# Antibody Fv designs against Xanthomonadales ADP-ribosyl-(dinitrogen reductase) hydrolase

Target sequence: MDNIKISKATLDKLKSKHDLTEKDVFEAIANRSGHLLRDTREKHRTDPPTMWFVAYTNHRRLIKVCVMQRDDGIHVKTAYDANETEIIIYRVHGKPTDF

Starting Fv, numbered sequentially along each chain: VH: QVQLPESGPRLVKPSETLSLTCSVSGESISSGVLLLTWIRQHPGKGLEWIGNIYNIGYIAYSPSLKTRLTISIDTSKNQFYLRLNSATAADTAVYYCARVELKVIDPSQLSVESSVWGQGTTVTVSS VL: DIVMTQSPLSLPVTPGEPASISCRSSQSLNEEPENKSLDWYLQKPGQSPQLLIYLVSNRLSGVPDRFSGSGSGTYFTLKISRVEAEDVGVYYCMQRDHFPPTFGQGTKVEIK

Computed backbone of the complex, before any changes:
């Protein structure tokens, strides 16, 4: 498992806006069964690119996780409950094996 | 031309099961990425979402109906179904089915290619 | 559940004039643009609902370009640049961003 970094500001946002903990995010990362997908939207282009996936927490909560790969590790940018549109996109391109 | 006739009993007794069939003619429901949905409209009121089933295997139910609700698909008959157990007068409504064809554009985007609705069927739950 | 509140509830119009319908969510929809699952439907008198706009601003094929959608956060708008007689009916917004999907209460558009 590579070095995973989540800033204090990000954790505070995840808790206050999405009722998600650091543990929830680590569980989703560990449980990921599909590919990382690149965010290809024009106004979301970044360097390095933002990648995303959808996975279950250990309590069967299905969340989307957005990350950036940097020299010092994988930075979690946000996470929240995946909506139906995101779930369908991820099933088609991410090809998860557990949903 | 794709059409979605709904069928099922128009009168249902309280406590019995409300069962509806949406038959899809003109195109297969086994190919592509399809959203198959049920929505209802109570007399004189707005729209209420009931549930979704996708031909690729995802299902979601309205939480208020979930304990009584089953939505299913039979691709060999080109049909999908609504089953609502333990009907009450509160389930009296016009029920609509719909078929939404989706296209997933690159890894970040989705578009709606078509959206076709049934004509609706009125179901009355009454003694 | 997210409550979607439409304004106005009744909108009398004169053909040829613009119309605007707003829809406000009780919580902010997702900040990411592609994740804003906010749709607009029209139910013409005696007919089934029909999809007009999906994902805030995308017109379904066959919907006239006089219809446009916009918005973000908690506030979303459907605009009709020049109302035609065939545009009468009840307009609904629907969010699918936070489970479960929920509709607004409807806006009845009718000719003065």
């Amino acid at each position: 498992m590579d070095n995973i970094k989540i800033s204090k500001a990000t954790l505070d946002k995840l808790k206050s806006k999405h009722d998600l903990t650091e543990k929830d995010v680590f569980e989703a990362i560990a449980n990921r069964s599909g590919h990382l997908l690149r965010d290809t939207r024009e106004k979301h282009r970044t360097d390095p690119p933002t990648m995303w996936f959808v996975a279950y927490t250990n309590h069967r909560r299905l969340i989307k996780v957005c990350v950036m790969q940097r020299d010092d590790g994988i930075h979690v940018k946000t996470a929240y409950d995946a909506n139906e549109t995101e779930i369908i996109i991820y099933r088609v391109h991410g090809k998860p094996t557990d949903f | 031309q794709v059409q979605l006739p709904e069928s099922g009993p128009r009168l249902v007794k309280p406590s019995e099961t409300l069962s509806l069939t949406c038959s899809v003619s003109g195109e297969s429901i086994s190919s592509g990425v399809l959203l198959l949905t049920w929505i209802r409209q109570h007399p004189g009121k707005g729209l209420e979402w009931i549930g979704n089933i996708y031909n690729i295997g995802y299902i979601a139910y309205s939480p208020s109906l979930k304990t009584r609700l089953t939505i299913s698909i039979d691709t060999s008959k080109n049909q999908f179904y609504l089953r609502l157990n333990s009907a009450t007068a509160a389930d009296t409504a016009v029920y609509y089915c719909a078929r939404v064809e989706l296209k997933v554009i690159d890894p970040s985007q989705l578009s709606v290619e078509s959206s076709v609705w049934g004509q609706g069927t009125t179901v009355t739950v009454s003694s | 559940d997210i409550v979607m509140t439409q304004s106005p509830l009744s909108l009398p119009v004169t053909p040829g004039e613009p119309a605007s319908i707003s829809c406000r969510s009780s919580q902010s929809l997702n900040e990411e643009p592609e994740n804003k699952s906010l749709d607009w439907y029209l139910q013409k008198p005696g007919q089934s609902p029909q999809l007009l706009i999906y994902l805030v601003s995308n017109r379904l094929s066959g919907v006239p370009d006089r219809f446009s959608g916009s918005g973000s956060g908690t506030y979303f708008t459907l605009k009709i640049s020049r109302v035609e007689a065939e545009d009468v009916g009840v307009y609904y917004c629907m969010q699918r961003d936070h489970f479960p999907p929920t509709f607004g209460q409807g806006t009845k558009v009718e000719i003065k």

All structures and outcomes here are computed predictions, not measurements.

## CDR-H3 and its neighbours

The first design has histidine in place of heavy-chain Tyr58, threonine for Val104 and leucine for Pro107, which lie against target Glu84/Ile87/Ile88, Ile89/Val92/His93 and Leu37, respectively. Tyrosine replaces light-chain Glu32, a partner of target Arg41 and His44. The variant shows reduced predicted binding. Tyr32 finds no steady partner, the three heavy-chain positions each lose a hydrophobic contact, and hydrogen bonds from heavy-chain Ser108 to target Thr40 disappear. The start remains the template for further mutations.

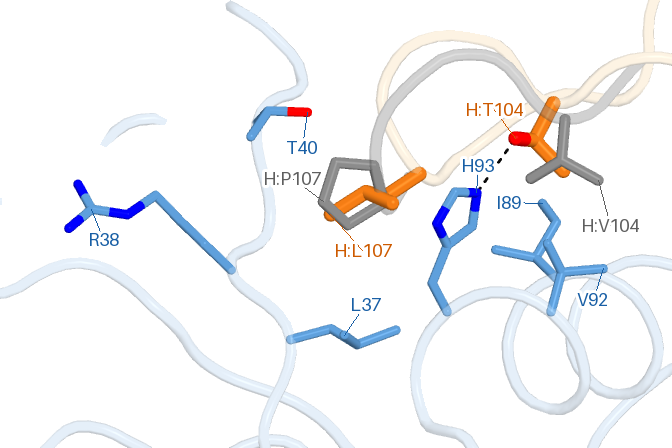
Heavy-chain Pro107 to leucine and Val104 to threonine near target Leu37, Ile89 and His93, with old side chains gray, new ones orange and target residues blue. Dashes in these pictures mark polar contacts in a single prediction; the text goes by what most predictions agree on, which may be fewer bonds.

Heavy-chain Tyr58 now becomes glutamine and Pro107 leucine, with histidine in place of Asp106, which hydrogen-bonds to target Thr40 and His93, and valine for Leu110, which covers target Thr85 and Ile89. All told, this variant is predicted to bind far more weakly. No reliable pose emerges, so the cause cannot be traced.

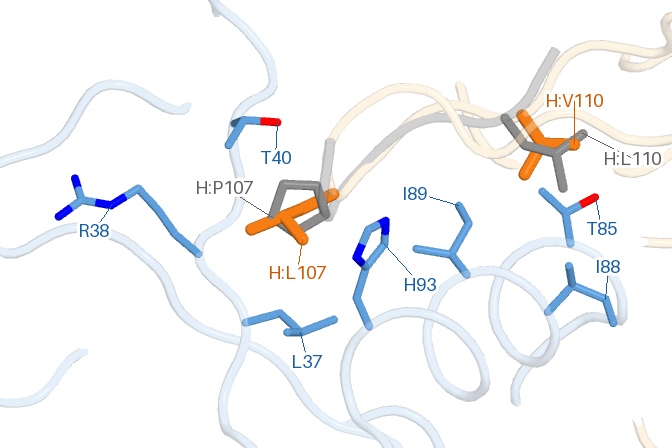
Heavy-chain Pro107 to leucine and Leu110 to valine near target Leu37, Thr85 and Ile89.

The next design puts tyrosine in place of heavy-chain Asp106, methionine for Leu110 and isoleucine for Gly57, which grazes target Arg91. Glycine replaces light-chain Ser37, removing a hydroxyl bonded to target Thr85. These mutations greatly weaken predicted binding, again leaving no dependable pose to interpret.

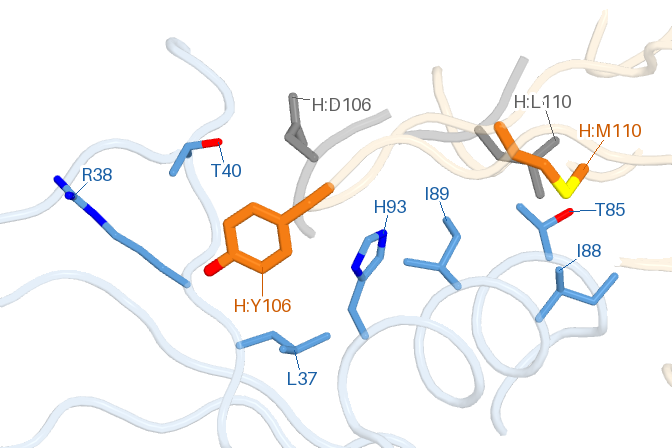
Heavy-chain Leu110 to methionine and Asp106 to tyrosine near target Thr40, Ile89 and His93.

## CDR-L1 and the surface around target Asn83

Serine takes the place of light-chain Pro33, against target Lys43 and His44, and proline that of Glu34, salt-bridged to target Arg41. Heavy-chain Ile56, on target Ile88, becomes valine, and Leu110 becomes phenylalanine. Carrying these, the binder is expected to attach more firmly, and it becomes the template. Ser33 hydrogen-bonds to target Asn83 and Glu86, while light-chain Glu32 leaves the like-charged target Asp39 and meets Lys13. Heavy-chain residues 104 and 105 gain backbone bonds to target His93. Better polar pairing probably outweighs the lost salt bridge.

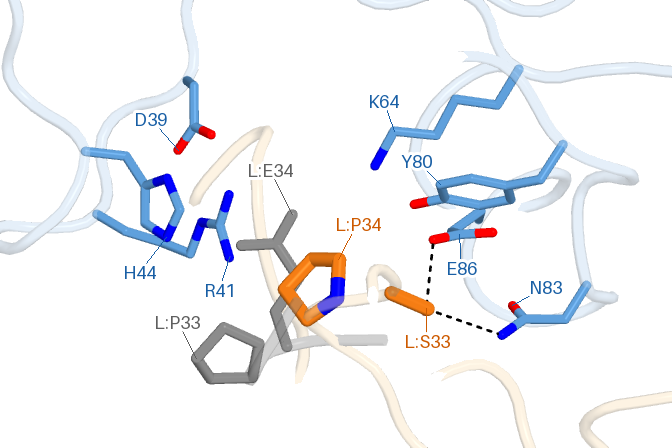
Light-chain Glu34 to proline and Pro33 to serine near target Arg41, Asn83 and Glu86.

Leucine replaces light-chain Asn30, on target Tyr80, while threonine replaces Ser37 and glutamine Asp97, hydrogen-bond partners of target Thr85 and Asn83, respectively. Heavy-chain Ile105, backbone-bonded to target His93, becomes tyrosine. The variant shows sharply reduced predicted binding. Leu30 and Gln97 keep their partners, but Thr37 and Tyr105 lose their bonds, and light-chain Ser33 releases target Asn83. This polar network may be sensitive to side-chain shape.

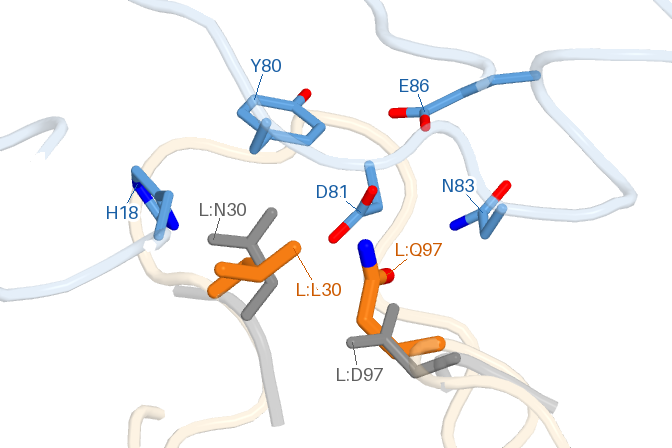
Light-chain Asp97 to glutamine and Asn30 to leucine near target Tyr80 and Asn83.

Here arginine stands in place of heavy-chain Ser108, which contacts target Thr40 and Arg41. Light-chain Asn30 becomes isoleucine, Pro34 (against target Arg41) glycine, and Arg96 (bonded to target Thr85) glutamine. Altogether, the variant is modelled to bind far more weakly, without a trustworthy pose. Repulsion between the new arginine and target Arg41 is one possibility.

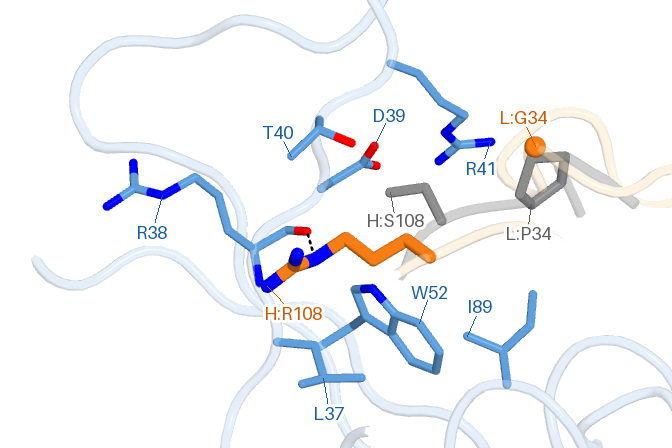
Heavy-chain Ser108 to arginine and light-chain Pro34 to glycine near target Thr40 and Arg41.

Tryptophan replaces heavy-chain Asn52, hydrogen-bonded to target Glu84, alongside glutamate for Ile105 and glutamine for Phe110, which covers target Thr85 and Ile89. Light-chain Ser37 becomes histidine. The combination severely weakens predicted binding. Gln110 and His37 both bond to target Thr85, but Gln110 leaves Ile89, Trp52 only leans on Glu84, and light-chain Asn35 and Asp97 lose their bonds to target Asn83. Added bulk may disturb this patch.

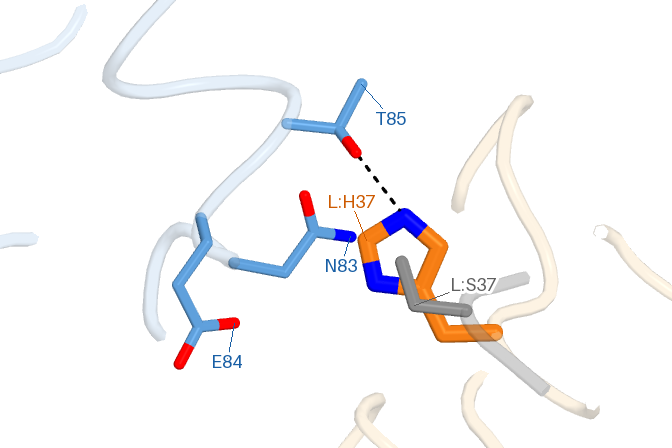
Light-chain Ser37 to histidine near target Asn83, Glu84 and Thr85.

This design restores heavy-chain Ile56 and Leu110 and light-chain Pro33, giving up the serine bonded to target Asn83 and Glu86. Alanine replaces heavy-chain Leu35, which has no steady target contact. So changed, the binder is expected to attach less firmly. Pro33 makes backbone bonds to target Lys64 and Tyr80 instead, and heavy-chain residues 104 and 105 lose theirs to target His93. Light-chain Pro34 alone seems unlikely to explain the earlier gain.

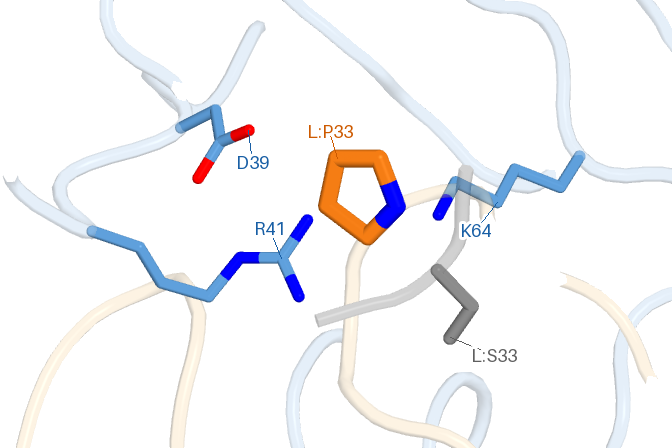
Light-chain Ser33 to proline near target Asp39, Arg41 and Lys64, with the old binder laid onto the new pose.

## Where CDR-H3 meets CDR-L1

Alanine replaces heavy-chain Val104, on target Ile89, with glutamate for Ile105 and glycine for Ser108, the partner of target Thr40. Aspartate replaces light-chain Asn35, which contacts target Asn83 and Thr85. The variant shows reduced predicted binding. Ala104 no longer reaches target Ile89, and Gly108 trades Thr40 for a backbone bond to Arg41. Asp35 salt-bridges to target Arg41 but sits close to Glu86, whose like charge may offset the benefit.

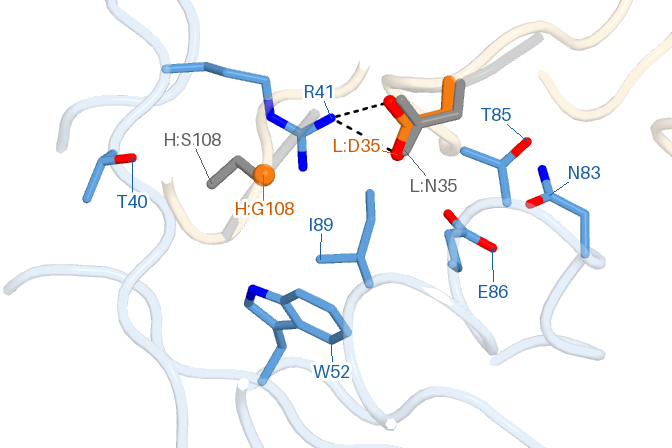
Light-chain Asn35 to aspartate and heavy-chain Ser108 to glycine near target Thr40, Arg41 and Glu86.

Light-chain Asn35 next becomes phenylalanine. Proline replaces heavy-chain Ile105, and asparagine replaces both Ser108 and Asp106, the latter now only brushing target Thr40 and His93. All told, this variant is predicted to bind more strongly and becomes the template. Phe35 keeps the backbone bond to target Asn83 and spreads over Thr85, Glu86 and Ile89. Asn108 bonds to target Thr40 and the Arg38 backbone, and Asn106 takes over a backbone bond to target His93 as Pro105 loses one. Broader packing and extra hydrogen bonds plausibly share the credit.

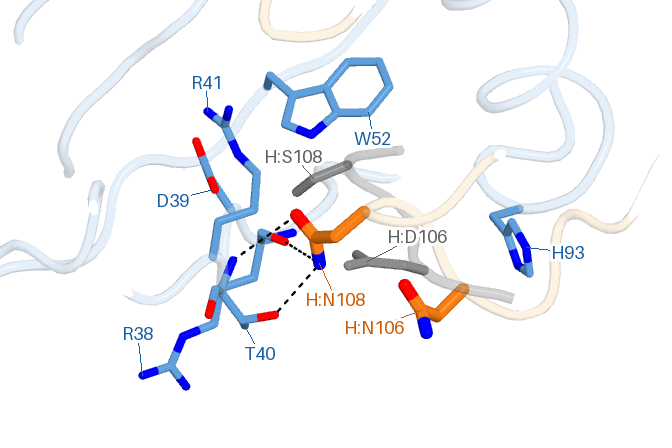
Heavy-chain Ser108 and Asp106 to asparagine near target Arg38, Thr40 and His93.

## CDR-H2 and light-chain position 33

Glutamine replaces heavy-chain Gly57 and Pro105, which skim target Arg91 and His93, and threonine replaces Val104, on target Ile89. Lysine replaces light-chain Ser33, bonded to target Asn83 and Glu86. These mutations weaken predicted binding. Gln57 bonds to target Arg91, but heavy-chain Val56 stops doing so. Thr104 leaves target Ile89 and Lys33 makes neither of serine's bonds, losses that may outweigh the new contacts.

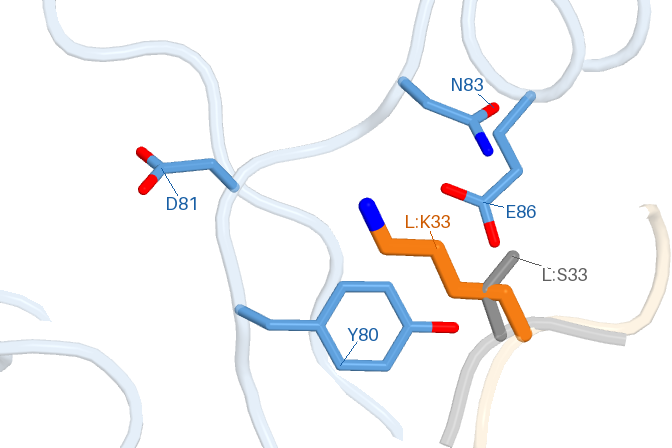
Light-chain Ser33 to lysine near target Tyr80, Asn83 and Glu86.

Phenylalanine replaces heavy-chain Tyr54 and threonine Tyr58; both tyrosines rest on target Glu84 and Ile88. Heavy-chain Val56, backbone-bonded to target Arg91, becomes aspartate, and light-chain Ser33 threonine. With these, the binder is expected to attach about as firmly, and the template stays. Both former tyrosine positions lose target Glu84, but heavy-chain Leu102 and Phe110 now reach target Ile88, perhaps compensating. Thr33 keeps a hydrogen bond to target Glu86.

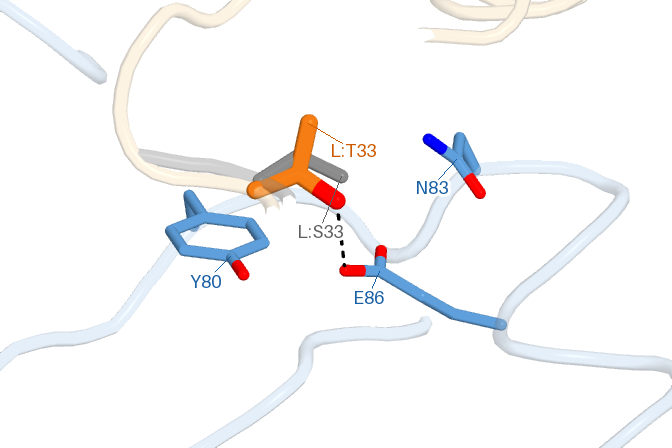
Light-chain Ser33 to threonine near target Tyr80, Asn83 and Glu86.

Histidine takes the place of heavy-chain Tyr54, which also hydrogen-bonds to target Glu84, with serine for Gly57, arginine for Pro105 and alanine for light-chain Ser33. The variant shows reduced predicted binding. His54 retains packing without the bond, heavy-chain Tyr58 slips off target Glu84 and Ile88, and Ala33 touches only target Tyr80. As phenylalanine at 54 also lacks that bond, the missing hydroxyl at 33 or the change at 57 seems a likelier cause.

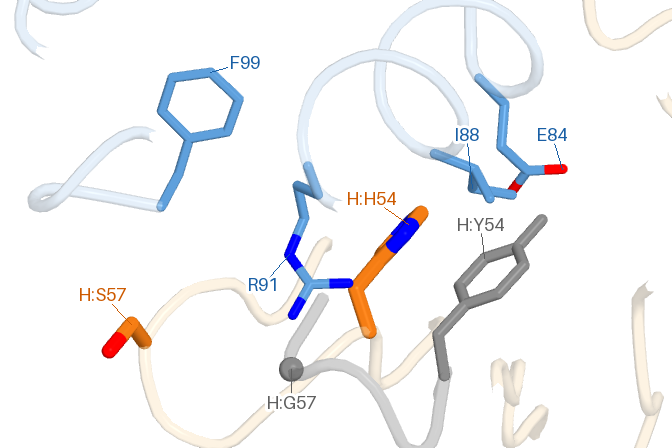
Heavy-chain Tyr54 to histidine and Gly57 to serine near target Glu84, Ile88 and Arg91.

## The contacts around target Thr85

Asparagine replaces light-chain Arg96, bonded to target Thr85, and threonine replaces Ser37, now only brushing target Asn83 and Thr85. Heavy-chain Gly57 becomes aspartate, and Val104, on target Ile89, glycine. Overall, the variant is predicted to bind far more weakly. No credible pose forms, as with the other design lacking Arg96, though neither isolates that residue.

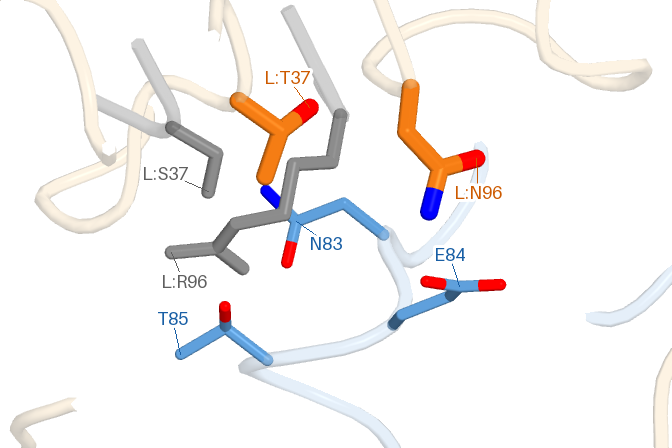
Light-chain Arg96 to asparagine and Ser37 to threonine near target Asn83, Glu84 and Thr85.

Lysine stands in place of light-chain Ser37, and serine in place of Asp97, bonded to target Asn83. Beside target Arg91, heavy-chain Val56 becomes isoleucine and Gly57 arginine. The set greatly weakens predicted binding. Lys37 bonds to target Thr85 while light-chain Arg96 loses that bond, and Ser97 scarcely reaches target Asn83. The lysine may be displacing an established partner.

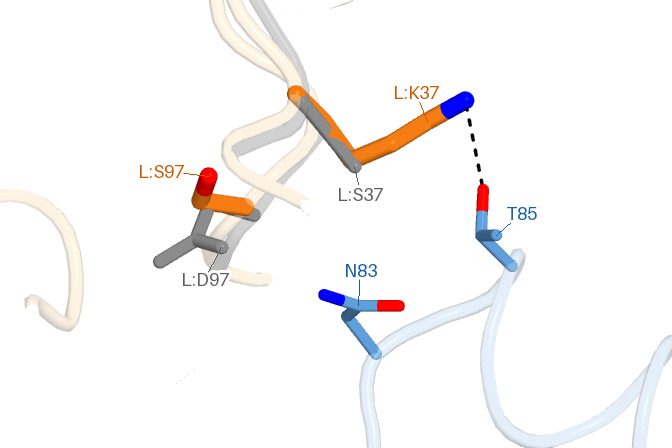
Light-chain Ser37 to lysine and Asp97 to serine near target Asn83 and Thr85.

Aspartate replaces heavy-chain Asn106, backbone-bonded to target His93, and leucine replaces Phe110, on target Thr85 and Ile89. Heavy-chain Ser28 becomes leucine and light-chain Pro101 alanine; neither steadily touches the target. Carrying these, the binder is expected to attach with about equal firmness, so the template stays. Asp106 loses the bond, while Leu110 keeps both contacts, suggesting that a ring is optional there.

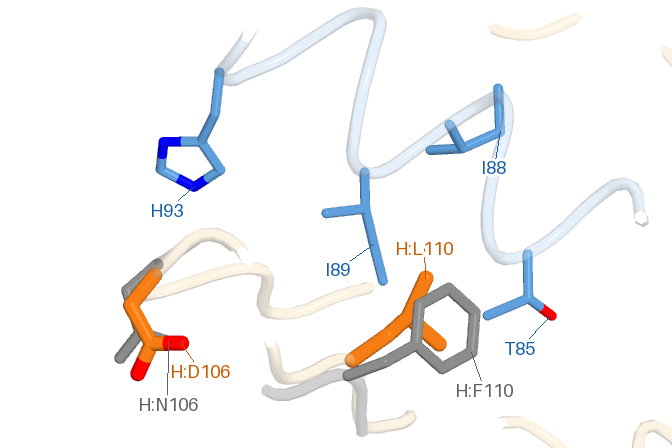
Heavy-chain Phe110 to leucine and Asn106 to aspartate near target Thr85, Ile89 and His93.

## What the target wants

The best design has a confidently modelled interface and far better predicted binding than the start. It carries heavy-chain Val56, Pro105, Asn106, Asn108 and Phe110, and light-chain Ser33, Pro34 and Phe35.

Final sequence: VH: QVQLPESGPRLVKPSETLSLTCSVSGESISSGVLLLTWIRQHPGKGLEWIGNIYNVGYIAYSPSLKTRLTISIDTSKNQFYLRLNSATAADTAVYYCARVELKVPNPNQFSVESSVWGQGTTVTVSS VL: DIVMTQSPLSLPVTPGEPASISCRSSQSLNEESPFKSLDWYLQKPGQSPQLLIYLVSNRLSGVPDRFSGSGSGTYFTLKISRVEAEDVGVYYCMQRDHFPPTFGQGTKVEIK

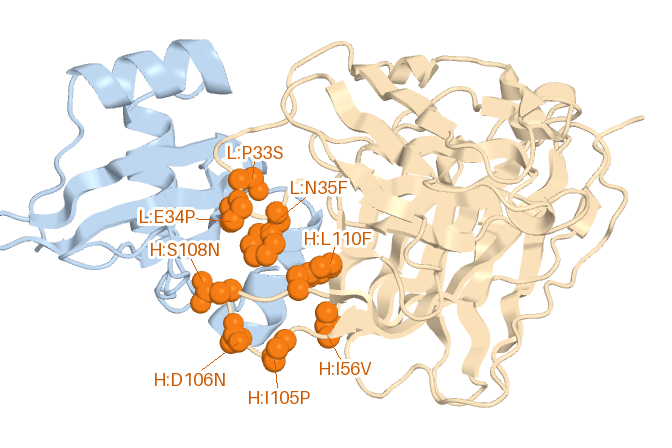
The final complex, with the target pale blue, the binder pale orange and side chains that differ from the start as orange spheres.

Every design combines mutations, so single-position preferences are inferences. The predictions favor hydrophobic cover for the target helix spanning Glu84 to His93, especially Ile89: valine at heavy-chain 104, phenylalanine or leucine at 110, and phenylalanine at light-chain 35. Heavy-chain Tyr54 and Tyr58 cover target Ile88, although they can change without predicted loss when other residues help cover it.

Around that core, the predictions favor well-fitted polar groups: asparagine at heavy-chain 108 for target Arg38 and Thr40, serine or threonine at light-chain 33 for target Glu86, and light-chain Arg96 and Asp97 for target Thr85 and Asn83. Heavy-chain Asn52 pairs with target Glu84, and light-chain Glu32 with target Lys13.

They disfavor aromatic rings at heavy-chain 106, leucine for Pro107, and an acid at light-chain 35, beside target Glu86. Heavy-chain Gly57 and light-chain Ser37 are best left alone: despite their slight contacts, every design that replaces either is predicted to bind more weakly.